The target is an ankyrin repeat domain-containing protein from Bradyrhizobium, possibly just one domain of it.

Target sequence: MGRGAKTQLWHEAALGLMEAIARRVKATPSLRGTHLSGPFWNACHGGQLAAAQYLFARGADLDWPAPWSGQTPLDIAEQAGRSNVVAWLLENGAIHGKRSG

The site was a mixed surface of helices and loops, and the binder was an antibody Fv, numbered sequentially along each chain.

Starting design: VH: DVQLQESGPSLVKPSQTLSLTCSVTGDSISNKSFSWIRKFPGNRLEYMGYVLLTGETGYNPSLKSRISITRDTSKNQYYLDLNSVTTEDTATYYCANRFLKYWGQGTLVTVSA VL: DIVLTQSPATLSVTPGNSVSLSCRASQSVDYMLHWYQQKSHESPRLLIKYASIRESGIPSRFRGRGRGTRFRLSINSVETEDFGMYFCQQDYSEIDTFGGGTKLEIK

Modelled complex:
């Protein structure tokens, strides 16, 4: 069941479902590196620090700009009030998409 | 500021191992991922491989039996070893972050008898 | 292995005119296509990431578009500092690949 795996990972990341995330990434070779950036962005949107850290360690782009808005993970975590994720993103050098400069 | 600088020999003999160092300043490499890239005469770029912050590596299949990318977080450096070089490995070698935004200045390595 | 084919190989232009550079992928890379400029004796410089997002500090005359297998980089009103090599790069696959480049030169 490889079809829709990225869509499932997207939702699991936002909800912080760590067992499901780990299982899906292990089972799906194409879910690695830059492909993890959308799910990573959504983990940050959902305030899911553990999920964000897991995906970042496996190659997600810290500053991935969402295709529909240009917002980076830092942008959306701030907008959504996710203080723990914002602190961690800043600690790791994350930048704003529209205000980086 | 993150800065990357390649160092190592400019001349290597065929069959030897090419060993290059990338020194990183302005940030710690302990939580970062990095890449090696080379540019051949004639302007062809080749992605050689990466090392993730976890230490996991991925290598270009054309180089897989010959390439090793390692790091030493205490020295804030990462390394390229390319075994059994031939004249076809003559290139400018770059280190870069994983997403290829920050690049070193490049170092020309000539493989010649 | 995802092959990126850039065309034309060389593009001669008078400053002030506009140009469009093409990059075609052998299979879909979705939006995971990036554009670089490289001048003589310099390292590559990231211009456009994820097909259409201009990197910080890149002039607005540079625009990218495309998704899937067909991508273009436009440079409106080319300036003298724009001459050099342009490369596309994909990171859809585990191991990135680059196009063969387009040389932008003065006419």
């Amino acid at each position: 069941m490889g079809r829709g795996a990225k869509t499932q990972l997207w939702h699991e990341a936002a909800l912080g479902l760590m067992e499901a995330i780990a299982r899906r990434v292990k089972a799906t070779p194409s879910l690695r590196g830059t492909h993890l950036s959308g799910p990573f962005w959504n983990a940050c949107h959902g305030g899911q620090l553990a999920a964000a850290q897991y995906l970042f360690a496996r190659g997600a782009d810290l500053d991935w700009p969402a295709p529909w808005s240009g917002q980076t993970p830092l942008d959306i975590a701030e907008q959504a009030g996710r203080s723990n994720v914002v602190a961690w993103l800043l600690e790791n050098g994350a930048i704003h998409g529209k205000r980086s400069g | 500021d993150v800065q990357l600088q390649e160092s190592g020999p400019s001349l290597v003999k065929p069959s030897q191992t090419l060993s290059l160092t990338c020194s990183v300043t302005g940030d710690s490499i302990s939580n970062k991922s990095f890449s090696w890239i080379r540019k051949f005469p004639g302007n062809r770029l080749e992605y050689m491989g990466y090392v993730l912050l976890t230490g996991e590596t991925g290598y270009n299949p054309s180089l897989k039996s010959r390439i090793s990318i390692t790091r030493d977080t205490s020295k804030n450096q990462y390394y390229l070893d390319l075994n059994s070089v031939t004249t076809e490995d003559t290139a400018t070698y770059y280190c870069a972050n994983r997403f290829l935004k920050y690049w070193g200045q490049g170092t020309l390595v000539t493989v010649s008898a | 292995d995802i092959v990126l084919t850039q065309s034309p190989a060389t593009l001669s232009v008078t400053p002030g005119n506009s140009v469009s550079l093409s990059c075609r992928a052998s299979q879909s890379v979705d939006y995971m296509l990036h554009w670089y400029q490289q001048k003589s004796h310099e390292s590559p410089r990231l211009l456009i990431k994820y097909a259409s997002i201009r990197e910080s500090g890149i002039p607005s005359r540079f625009r990218g578009r495309g998704r899937g297998t067909r991508f273009r980089l436009s440079i409106n009103s080319v300036e003298t500092e724009d001459f050099g090599m342009y490369f596309c790069q994909q990171d859809y696959s585990e191991i990135d690949t680059f196009g063969g480049g387009t040389k932008l030169e003065i006419k």

At the start, VH lay against target residues F56, A57, R58, D61 and N92, while VL met R32, T34, H35, D61, W64, P65 and P67. All structures and binding outcomes here were computed, and none came from an experiment.

## Round 1

The opening substitutions were VH L52→V/VH F99→Y/VL Y50→G. L52 had rested on target R58 and F99 on D61, while Y50 hydrogen-bonded to D61 and lay against W64 and P65. The modelled interaction got far weaker, with no reliable pose. Losing the tyrosine's ring and hydroxyl was a plausible cause, though it was not isolated.

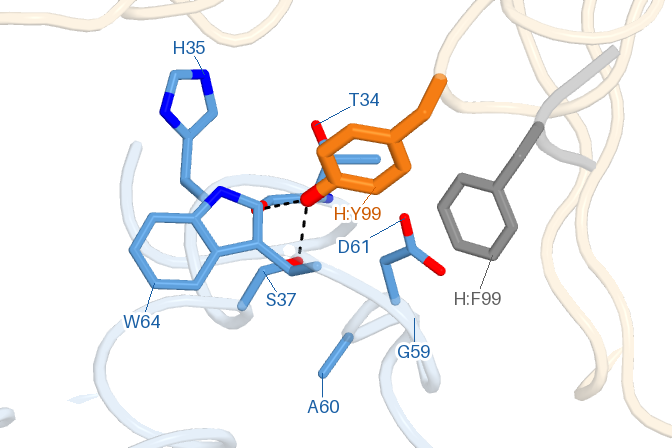
VH F99→Y near target T34, D61 and W64, with the old side chain gray, the new one orange and target residues blue. Dashes in these pictures mark polar contacts in a single prediction; the text follows the consensus of the predictions, so the two can differ.

## Round 2

Next came VH N31→S/VH L53→Y/VL S52→T. N31 had hydrogen-bonded to target N92, L53 had covered F56 and A57, and S52 had no steady partner. The variant came out far behind in the prediction and had no dependable placement. Serine may have been too short, or tyrosine too bulky.

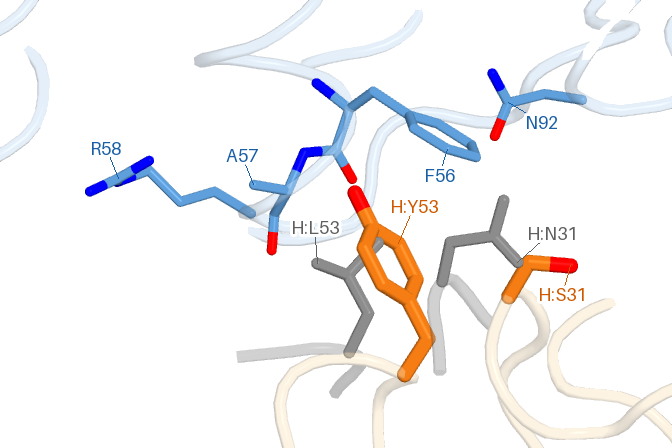
VH L53→Y and VH N31→S with target F56, A57, R58 and N92.

## Round 3

VH L52→I/VH L53→A/VL Y92→D replaced the leucines touching target F56 through R58, plus a tyrosine that leaned on H35 and hydrogen-bonded to it through the backbone. The set was predicted to be strongly deleterious. Its pose was uncertain, perhaps because nonpolar surface was removed from both chains at once.

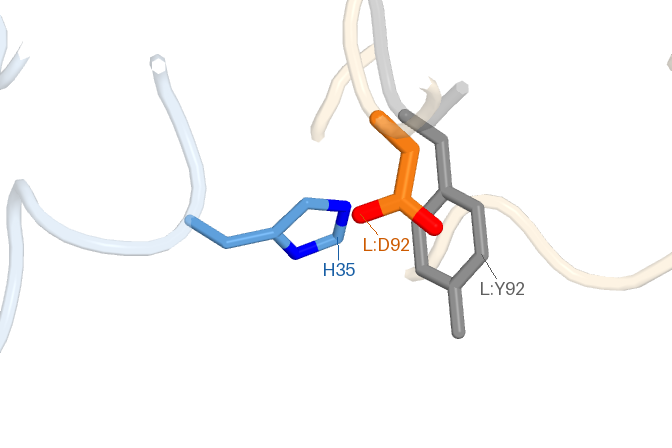
VL Y92→D beside target H35, overlaid on the parent pose.

## Round 4

VH T54→S removed a methyl group from a CDR-H2 residue resting on target A57. The modelled interaction got stronger, and this became the parent sequence.

The pose shifted. S54 still touched A57, but now made a backbone-to-backbone hydrogen bond with it and a second bond to its backbone. The smaller, unbranched side chain probably let the loop settle more closely.

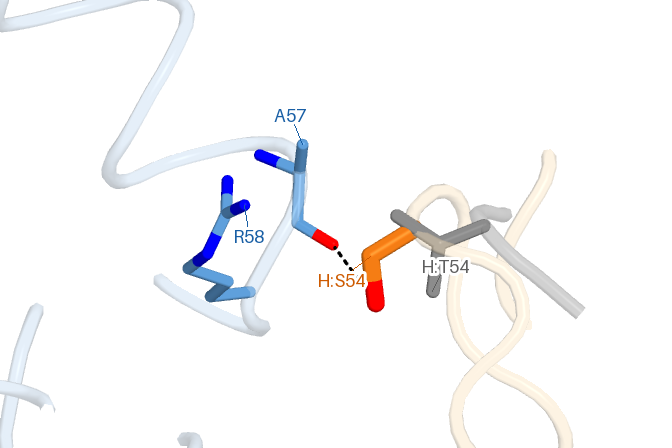
VH T54→S with target A57 and R58.

## Round 5

VH S30→L/VH L53→M/VH S54→W altered a serine without steady contacts, the leucine on target F56 and A57, and the serine bonded to A57. This was far inferior by the score, and no convincing pose emerged. Tryptophan may not have fitted where the backbones met.

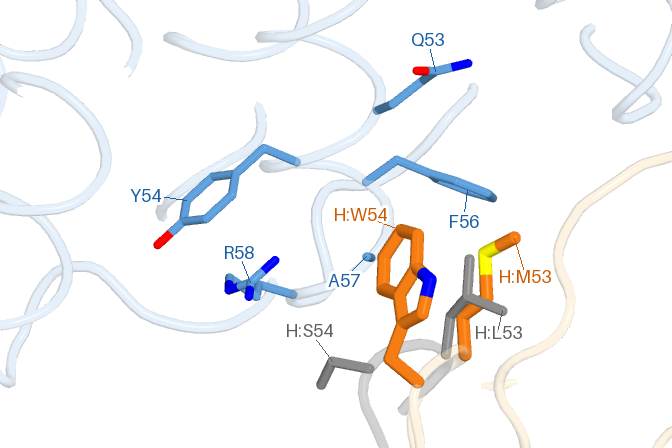
VH S54→W and VH L53→M near target F56, A57 and R58, overlaid on the parent pose.

## Round 6

In VH S28→G/VH S54→K/VL Y50→M, the serines had bonded to the backbones of target N92 and A57, respectively. Y50 had bonded to D61 and touched T34, W64 and P65. The prediction put the variant far behind, without a settled pose. All three replacements removed a hydroxyl, so several polar contacts may have failed together.

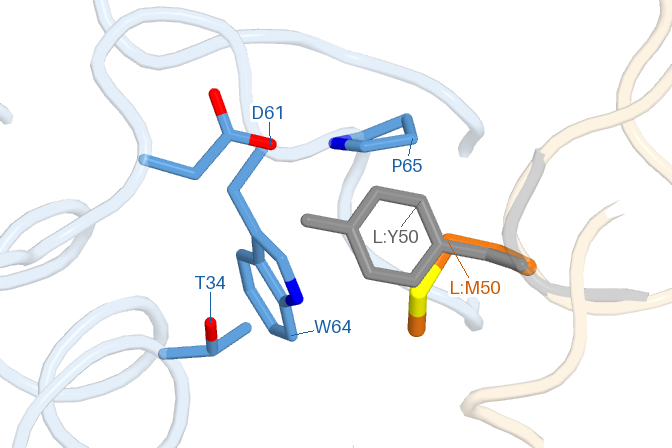
VL Y50→M with target T34, D61, W64 and P65, overlaid on the parent pose.

## Round 7

VL D91→S changed an aspartate that touched and hydrogen-bonded to target T34. It was predicted to be neutral and was not kept. S91 bonded to T34 through the backbone, suggesting that the carboxylate was dispensable.

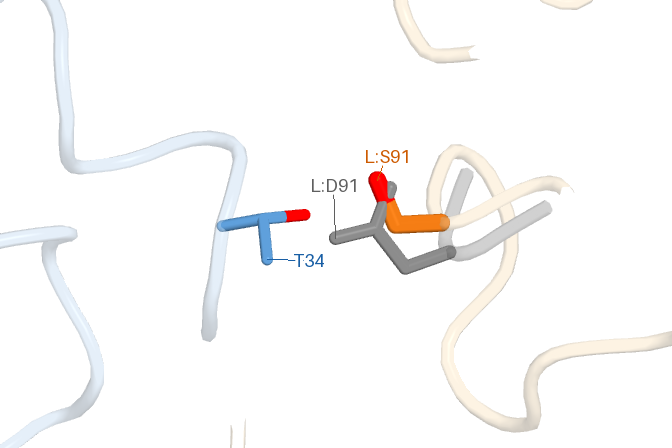
VL D91→S beside target T34.

## Round 8

VH S54→R/VH E56→H/VL D91→V involved the residues bonded to target A57, salt-bridged to R32 and hydrogen-bonded to T34, in that order. The modelled interaction weakened sharply, leaving no trustworthy pose. Adding an arginine and removing two acids plausibly suited the target's R32 and R58 poorly.

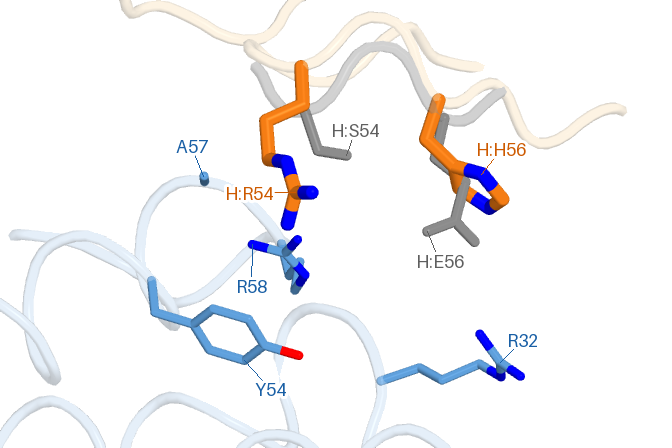
VH S54→R and VH E56→H near target R32, A57 and R58, overlaid on the parent pose.

## Round 9

VL Y92→D was tested alone, replacing the tyrosine with packing and a backbone bond at target H35. It was predicted to be strongly deleterious, and the binder could not be placed confidently. This parent sequence apparently depended on the ring's contact.

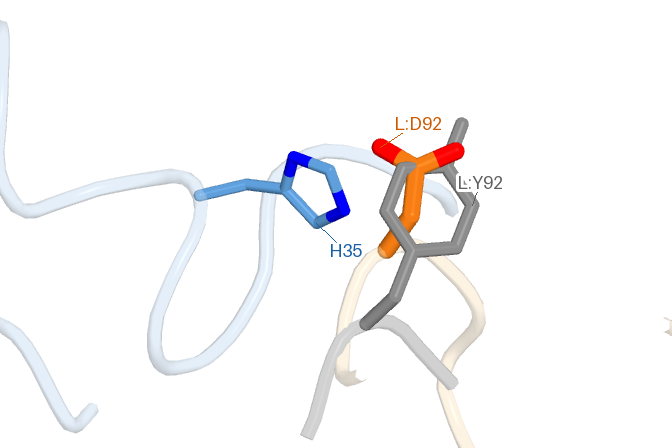
VL Y92→D next to target H35.

## Round 10

VL M32→Y/VL I53→V/VL E94→D followed. M32 had lain against target T34 and H35, and I53 against P65, while E94 by now had no steady contact. The combination came out ahead in the prediction and became the parent sequence.

Y32 kept the packing and added a hydrogen bond to target K6, V53 stayed on P65, and D94 formed a salt bridge with R32. Elsewhere, VH Y50 gained a hydrogen bond to R32 and VL D91 lost its bond to T34. The new polar contacts probably outweighed that loss, though no single substitution could be credited.

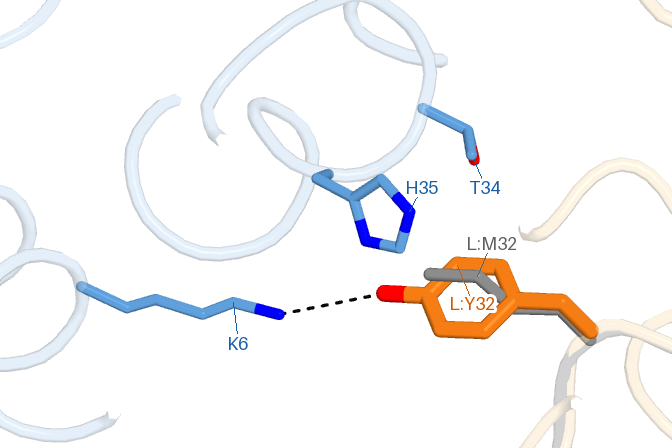
VL M32→Y with target K6, T34 and H35.

## Round 11

Before VH S54→N/VL Y31→R/VL D94→E, S54 had bonded to target A57 and touched R58, Y31 had rested on P67, and D94 had paired with R32. By the score, the variant was far inferior, and its pose was unresolved. Even the conservative return to glutamate may have disturbed the salt bridge geometry.

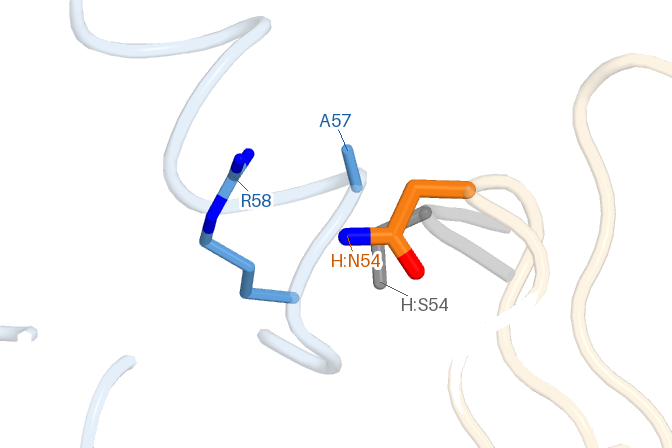
VH S54→N with target A57 and R58.

## Round 12

VL Y31→R alone replaced the ring resting on target P67. The modelled interaction got weaker. Arginine found no steady partner, probably because a flexible, charged chain matched proline less well than an aromatic face. The drop was smaller than in round 11, implicating the other substitutions there too.

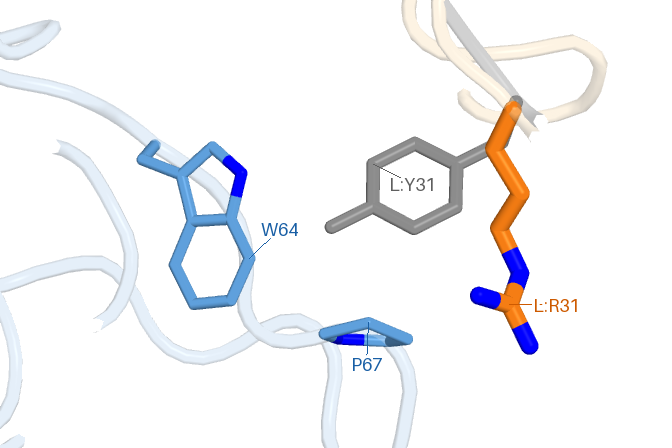
VL Y31→R near target W64 and P67.

## Round 13

VH I29→V/VL S52→T/VL R54→L changed positions with no steady target contact. The set was predicted to be beneficial and was carried forward. V29 and T52 still had no regular partner, and L54 only grazed target K98, so the contacts did not explain the gain.

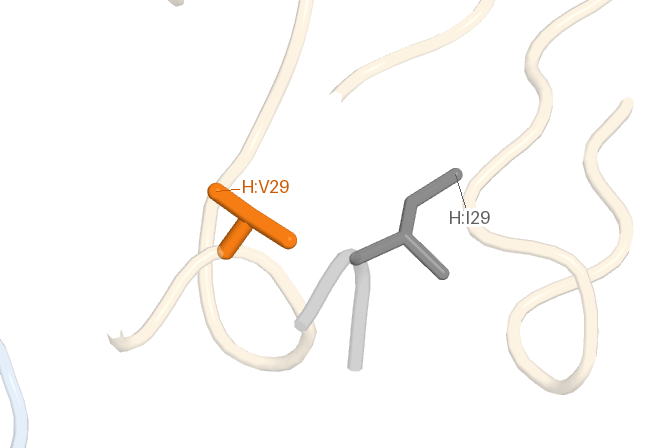
VH I29→V, with the old binder overlaid on the new pose and no target residue close enough to draw.

## Round 14

VH N31→T/VH L52→I/VL D91→Y replaced a hydrogen-bond partner of target N92 and the residues touching R58 and T34. The variant fell far behind in the prediction, with no credible pose. Every β-branched residue tried at VH 52 had accompanied a large drop, hinting at poor fit, but none was tested alone.

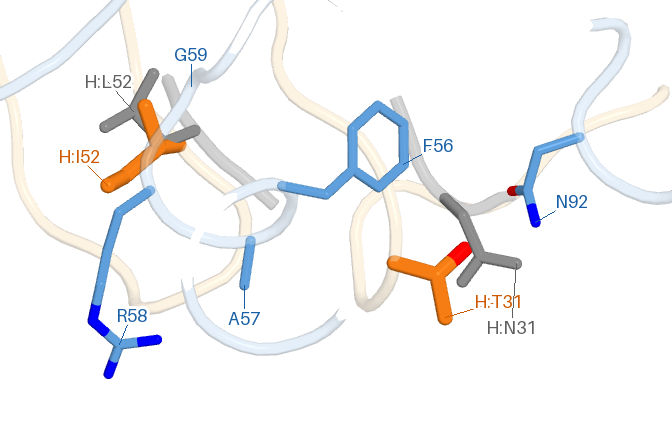
VH L52→I and VH N31→T near target A57, R58 and N92.

## Round 15

In VH L52→F/VH F99→T/VL Y92→D, L52 had touched target R58, and F99 had touched T34, A60 and D61. Y92 had held its packing and backbone bond at H35. The result was superior by the score and was kept.

F52 spread across R32, G33, R58 and G59, where the glycines likely left room for a flat ring. T99 touched only D61. D92 retained the backbone bond and added another hydrogen bond to H35. Since Y92→D alone had been strongly deleterious in the round 9 prediction, its effect evidently depended on the accompanying or intervening substitutions.

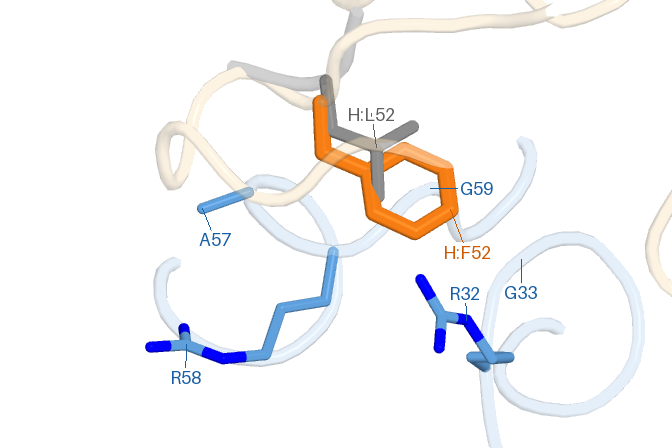
VH L52→F with target R32, G33, A57, R58 and G59.

## The resulting design

The best design combined rounds 4, 10, 13 and 15. It had a confidently modelled interface and was predicted to bind far better than the start.

Final design: VH: DVQLQESGPSLVKPSQTLSLTCSVTGDSVSNKSFSWIRKFPGNRLEYMGYVFLSGETGYNPSLKSRISITRDTSKNQYYLDLNSVTTEDTATYYCANRTLKYWGQGTLVTVSA VL: DIVLTQSPATLSVTPGNSVSLSCRASQSVDYYLHWYQQKSHESPRLLIKYATVLESGIPSRFRGRGRGTRFRLSINSVETEDFGMYFCQQDDSDIDTFGGGTKLEIK

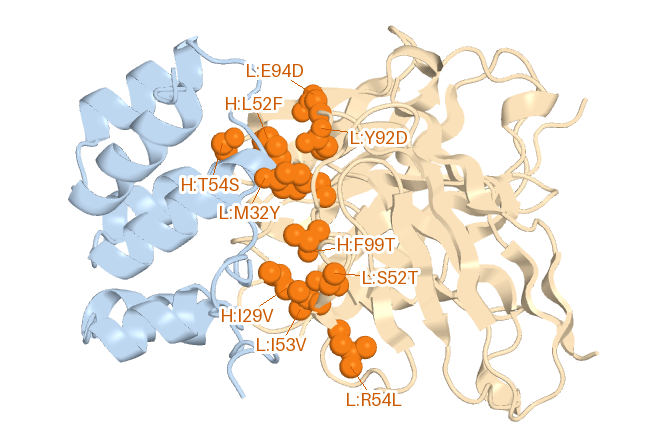
The final complex, with the target pale blue, the binder pale orange and side chains that differ from the start as orange spheres.

The predictions favored a close fit between CDR-H2 and target F56 through G59: an aromatic at VH 52, leucine at VH 53, and a small serine at VH 54 for backbone bonding to A57. The target's arginines suited acidic partners, with VL D94 at R32 and VH E56 at R58, and VH Y50 also bonded to R32.

The favored design also used tyrosines for both packing and hydrogen bonding: VL Y31 at target W64 and P67, VL Y32 at K6, T34 and H35, and VL Y50 at D61, W64 and P65. VL 91 tolerated aspartate or serine, while aspartate at VL 92 was favored only in the final context.

The predictions argued against arginine at VL 31. With less certainty, because the substitutions came in groups, they also disfavored larger residues at VH 54, β-branching at VH 52, and replacing VH L53 or VL Y50.